The target is a DUF3168 domain-containing protein, possibly a single domain of it, and the binder is a nanobody (VHH).

Target sequence: MTNNSGPIAAARADLADILTRITSIPVLTSIPERLAPPCVVITEGTPLCNADENAHGAVTVRLSITVAVAPTTNALSVARLDSAVDSIVVGMVKEGMFAAVDAYQTIKGADGQAYLAAPITTTIHYTIEKD

Starting nanobody: QVKLEESGGGLVQAGGSLRLSCAASERTFGMFLMAWFRQAPGAEREFVAVISLGSGYTYYADSVKGRFTISRDNAKVTVYLQMNNLKREDTAVYFCAVPKVYRFDLGPEDIAYWGQGTQVTVSS

Backbone model:
């Protein structure tokens, strides 16, 4: 019997694989010591993992995606972020994936610059083999 | 268009082993999973195994769990099915498949691309 990874570890790698094929913006699987937009950062969702009520042997892993773009004027930053988020959401929906985009936020990078960012919540569903 | 070429089928005695291969012509956009299905004479195509090309996460049909192992080589865009302890009921045409949805509990309706199939025959 072989099991290369469990659902939580698999979900991080699978989402990174999906995102790197959807967007040219660098995809990070953990928060870097220095945030250097433009970037896409995958972090934990809440709850991180749960068994699905109506699908026996099914597990849902919930992840958060933060899409941040380079600083510019407000109007240009919004347009850049809209374009990046649209591409990611459309790509995810084409794969049958859930995406919920929250209101854009301002975050600070390591350089002290303010960056515009979009928080996105998604899920990946796994089926667990019976013993 | 992606092309899927299966190989490795044949005639084998019960208890024996075979290794199937499926090479994809390219890894196209939207190609995140690869799967094996099989079809016995007079039956519908049934799911056998699936692997994520990203994480390597696998899922098997109950009938093959513990006997079959799916694996991948992303550099060659190739998946394999190692079939051990073969039984007569494993006799079927085996199809390589690329799902059109990111889901591990797959039916034939979830498949975007099929290979031509390779025959596996398990004798007494």

Numbering runs sequentially along each chain, without an antibody scheme. All structures and outcomes here are computed predictions rather than measurements.

The nanobody's CDR1 lies against a target helix, where binder R27 forms a salt bridge with D17 and binder F32 covers D17, I18, R21 and nearby E95. Binder S52, S55 and Y102 all hydrogen-bond to target D14. Binder Y57, Y59, F104 and framework residues Y60 and K65 follow the target strand and loop from Y126 to D131. Each trial mutates the parent, the best nanobody so far.

## Trial 1: G54A

Once G54A is in the sequence, predicted affinity is essentially unchanged. This CDR2 glycine only grazes target D14 and D17, and the added methyl rests against D17. Binder Y102 gains a hydrogen bond to target Y126, while the binder's T28 and K65 lose links to target R21 and D131, respectively. The parent stays.

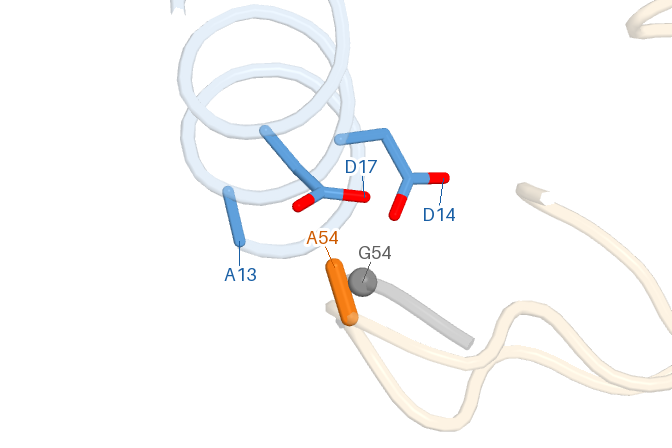
G54A near target A13, D14 and D17, with the old side chain gray, the new one orange and target residues blue. Here and below, any dashes link polar atoms that lie close in one sampled model; the discussion ignores those that don't recur across predictions.

## Trial 2: S52N + F104Y

The model estimates that S52N + F104Y greatly diminishes binding. In the parent, CDR2's S52 hydrogen-bonds to target D14 and CDR3's F104 leans on target Y126. Both replacements are larger, but the variant cannot be placed reliably, so neither can be singled out.

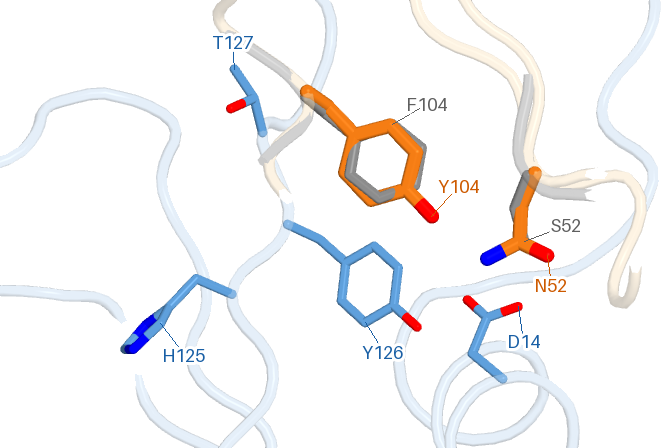
S52N + F104Y laid onto the parent's pose, near target D14 and Y126.

## Trial 3: Y57I + Y102E

Grafting Y57I + Y102E onto the parent sharply loosens its predicted grip. No dependable pose emerges. The lost Y57 ring lay against target P7, A10 and Y126, and the Y102 ring against D14, I18 and I124. Glutamate would also bring negative charge toward target D14, a plausible additional cost.

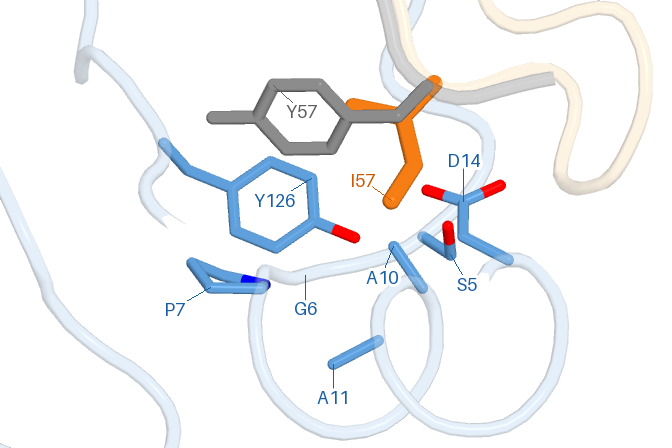
Y57I laid onto the parent's pose, near target P7, A10 and Y126.

## Trial 4: D105L

With D105L in place, predicted binding is weaker than the parent's. Aspartate and leucine alike only brush target T127 from CDR3. The salt bridge from binder K65 to target D131 disappears, but it also did so in trial 1 without a net penalty, so the contacts leave this result unexplained.

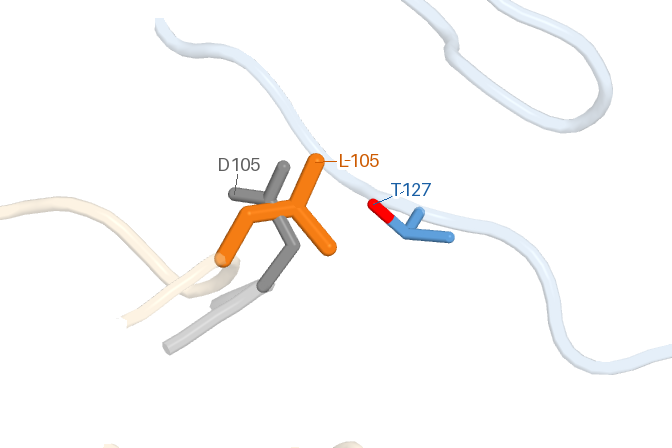
D105L beside target T127.

## Trial 5: T28G + G30T

Once T28G + G30T is in the sequence, expected affinity is higher, and this becomes the parent. In CDR1, position 28 gives up its backbone hydrogen bond to target R21, while position 30 remains in faint contact with target E95. Binder K65 again loses target D131. No new contact explains the gain; moving the glycine may let the loop settle more comfortably.

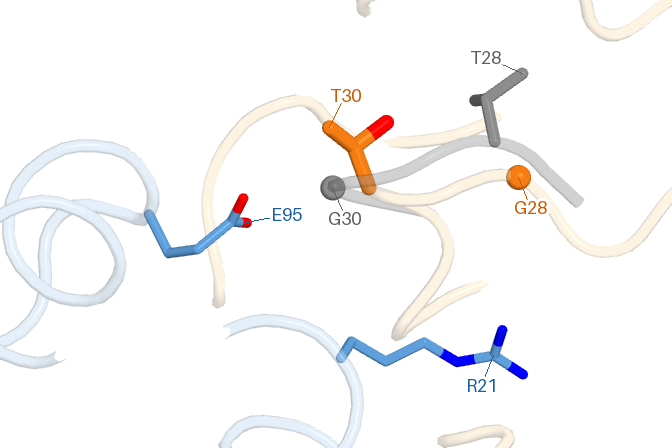
T28G + G30T near target R21 and E95.

## Trial 6: S52K + F104V

The model estimates that S52K + F104V severely diminishes binding, and it finds no trustworthy arrangement. Lysine could complement target D14 in charge, but may be too long for the serine's place. Valine offers target Y126 less surface than phenylalanine did. Either could be responsible.

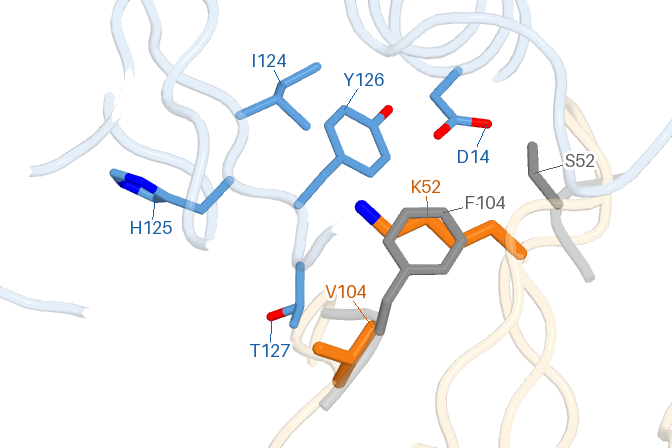
S52K + F104V near target D14 and Y126.

## Trial 7: T30S + Y59V

Grafting T30S + Y59V onto the parent loosens its predicted grip. Binder S30 gains a hydrogen bond to target E95, but V59 in CDR2 scarcely reaches target T127 and E129, which the tyrosine covered. That lost surface may outweigh the new bond.

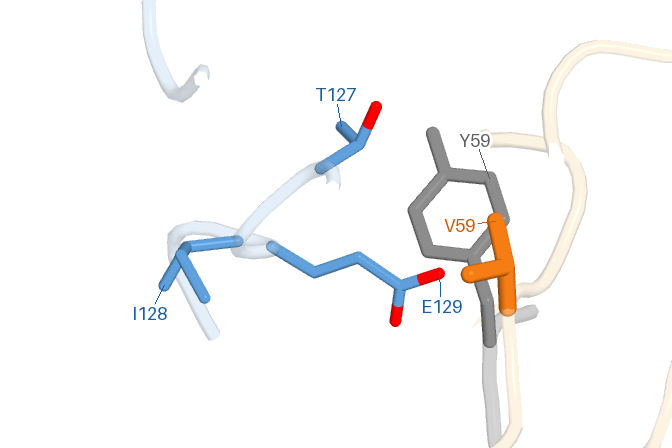
Y59V beside target T127, I128 and E129.

## Trial 8: R27G + Y102G

With R27G + Y102G in place, predicted binding is far weaker, and the pose is uncertain. The binder loses the arginine that paired with target D17 and the ring that met target D14, I18 and I124. Any relief of repulsion between binder R27 and target R21 apparently cannot compensate.

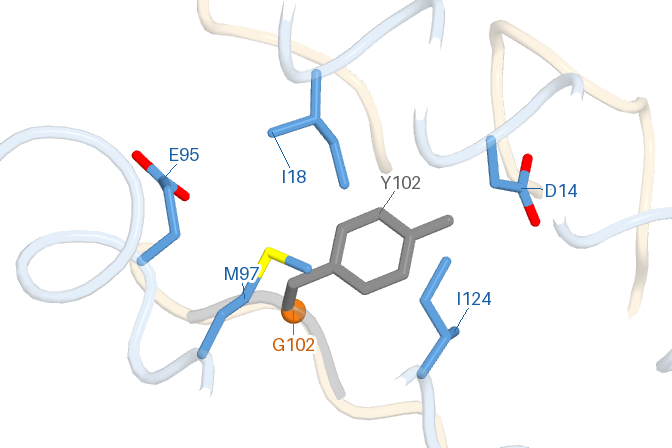
Y102G laid onto the parent's pose, near target D14, I18 and I124.

## Trial 9: F32Y

Once F32Y is in the sequence, predicted affinity is lower. Both rings contact target D17, I18, R21 and E95, so the contacts alone do not explain it. The added hydroxyl gains no hydrogen bond and may crowd the site or be costly to bury.

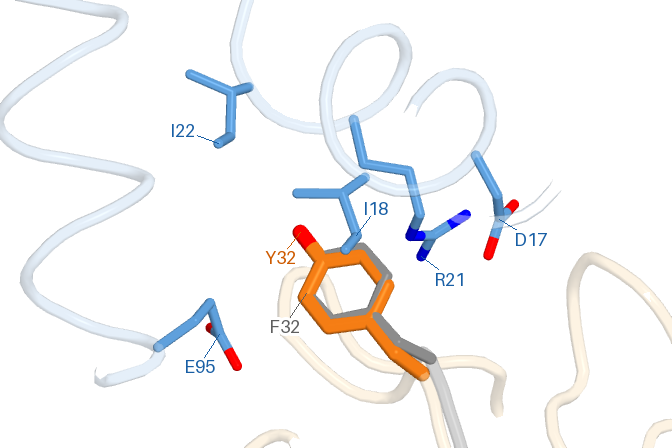
F32Y among target D17, I18, R21 and E95.

## Trial 10: F32R + G54F

The model estimates that F32R + G54F greatly diminishes binding, leaving no reliable pose. Arginine would put positive charge near target R21, albeit with acidic residues nearby. Phenylalanine adds a ring where glycine skimmed target A13, D14 and D17. Repulsion or crowding could each contribute.

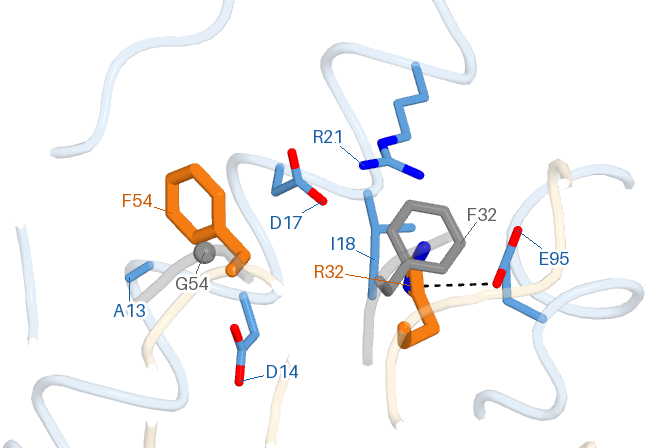
F32R + G54F near target A13, D14, D17, R21 and E95.

## Trial 11: Y102F

Grafting Y102F onto the parent improves its predicted grip, and the mutation is carried forward. The hydrogen bond to target D14 goes, while the ring keeps its contacts with target D14, I18 and I124, and the backbone stays bonded to target E95. This partly hydrophobic site seems to prefer a plain ring, perhaps because the binder's two serines already satisfy D14.

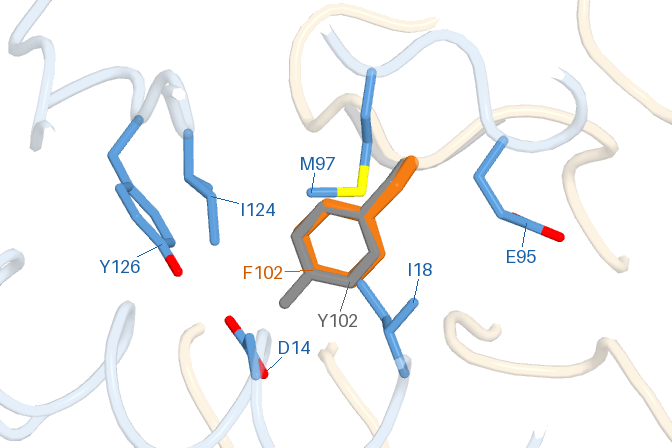
Y102F among target D14, I18, E95 and I124.

## Trial 12: S55Y + F104I

With S55Y + F104I in place, modelled binding is much weaker, and the nanobody's position is unresolved. In the parent, S55 nestles against target A10 and hydrogen-bonds to D14 through both side chain and backbone. Tyrosine may not fit there, and isoleucine simultaneously removes the ring facing target Y126.

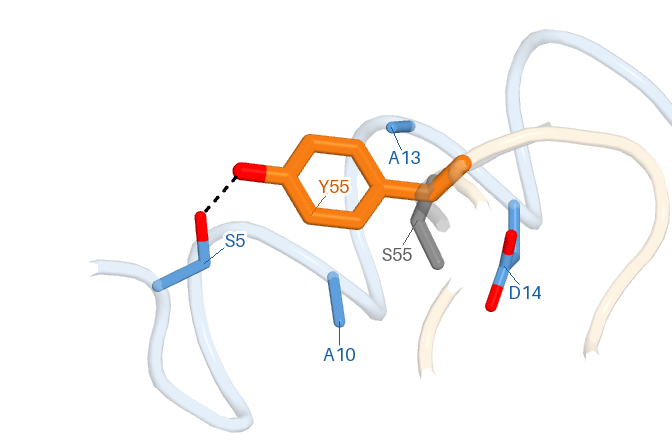
S55Y near target A10, A13 and D14.

## Trial 13: T58L + Y59Q

Once T58L + Y59Q is in the sequence, expected affinity is lower. CDR2 position 58 trades a backbone hydrogen bond to target N4 for contact with target M1. Binder Q59 still lies against target T127 and E129, but without a flat ring. Together with trial 7, this suggests a preference for tyrosine, though neither trial isolates it.

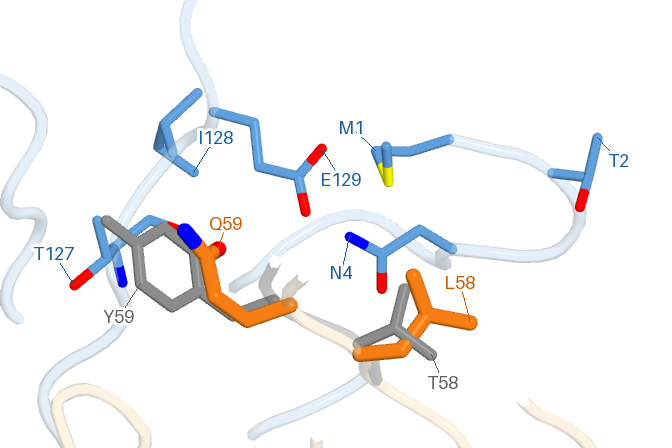
T58L + Y59Q near target M1, N4, T127 and E129.

## Trial 14: G54A + F102Y

The model estimates that G54A + F102Y diminishes binding. Binder A54 again meets target D17, Y102 hydrogen-bonds to target D14 and Y126, and S55 gains a backbone bond to target S5. Since G54A was neutral earlier and Y102F helped alone, the restored hydroxyl is the likelier cause, despite the extra bonds.

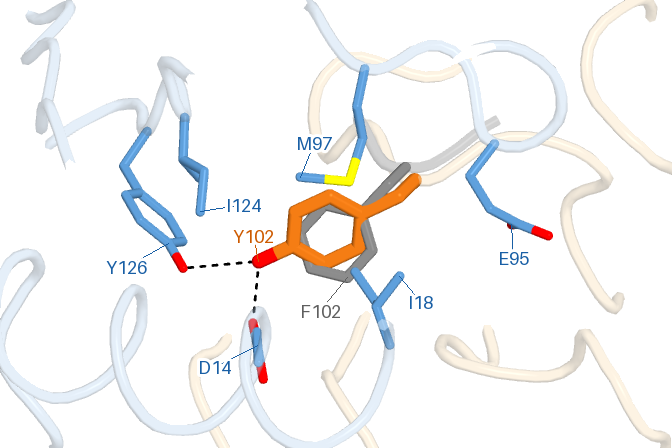
F102Y among target D14, I18, I124 and Y126.

## Trial 15: T30G + F32G

Grafting T30G + F32G onto the parent improves its predicted grip, giving a new parent. Binder G30 makes a backbone hydrogen bond to target E95, while G32 retains only slight contact with target R21 and E95. Binder F102 shifts its backbone bond from target E95 to G96 and gains contact with M97. The binder also loses F29's backbone bond to target R21 and K65's close packing with target E129. A slimmer CDR1 may let CDR3 seat better, though the two mutations cannot be separated.

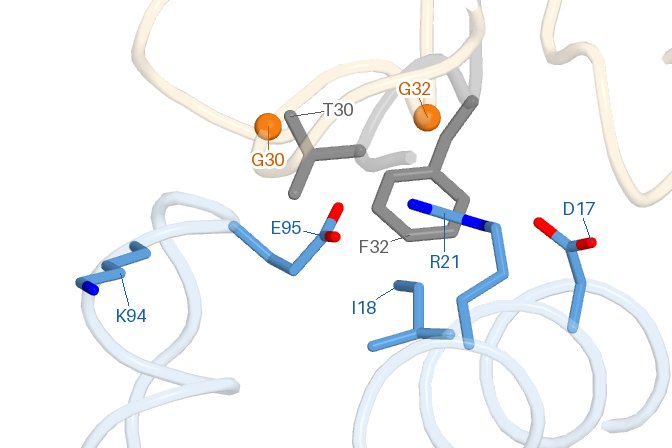
T30G + F32G near target I18, R21 and E95.

## Trial 16: S52N + F102Y

With S52N + F102Y in place, predicted binding is far weaker, with no credible pose, and the parent stays. Asparagine replaces a serine bonded to target D14, and a hydroxyl returns to the ring beside target I18, M97 and I124. Earlier designs kept their pose with Y102, whereas both S52N variants lose theirs. That points toward position 52, although CDR1 has since changed.

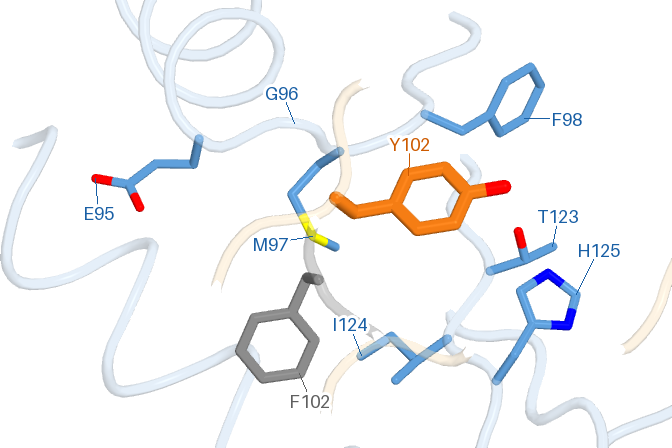
F102Y near target G96, M97 and I124.

## The resulting design

The best design comes from trial 15 and carries T28G + F32G + Y102F, with position 30 back at glycine. Its interface is confidently modelled, and its predicted binding is far stronger than the starting nanobody's.

Final nanobody: QVKLEESGGGLVQAGGSLRLSCAASERGFGMGLMAWFRQAPGAEREFVAVISLGSGYTYYADSVKGRFTISRDNAKVTVYLQMNNLKREDTAVYFCAVPKVFRFDLGPEDIAYWGQGTQVTVSS

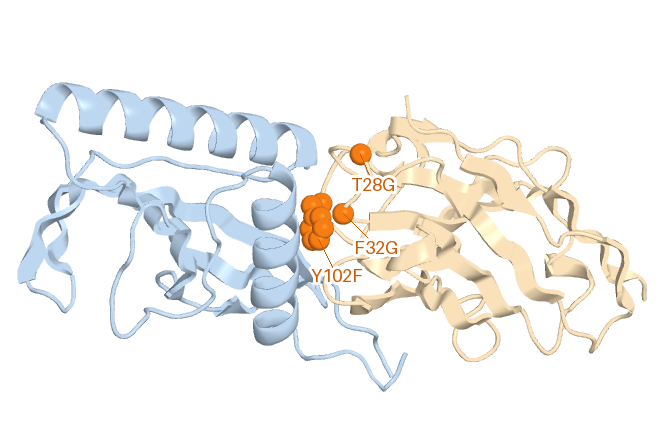
The whole final complex, with the target pale blue, the binder pale orange and side chains that differ from the start as orange spheres.

## What this target wants

The predictions favor a nonpolar aromatic ring at binder position 102, against target I18, M97 and I124, with its backbone bonded to target G96. Phenylalanine over tyrosine is the clearest preference. They also favor small hydroxyl side chains at binder 52 and 55 for target D14, and aromatics at binder 57, 59 and 104 along target Y126 to E129, although these positions were only mutated in pairs.

In the favored design, binder R27 pairs with target D17, and framework Y60 and K65 hold target E129. Glycines at binder 28, 30 and 32 keep CDR1 compact, with G30's backbone bonded to target E95.

The predictions argue against tyrosine at binder 32 or 102 and leucine at 105, and more tentatively against larger residues at 52 or 55 and removal of the rings along the target strand. Extra hydrogen bonds alone are a poor guide to predicted affinity on this surface.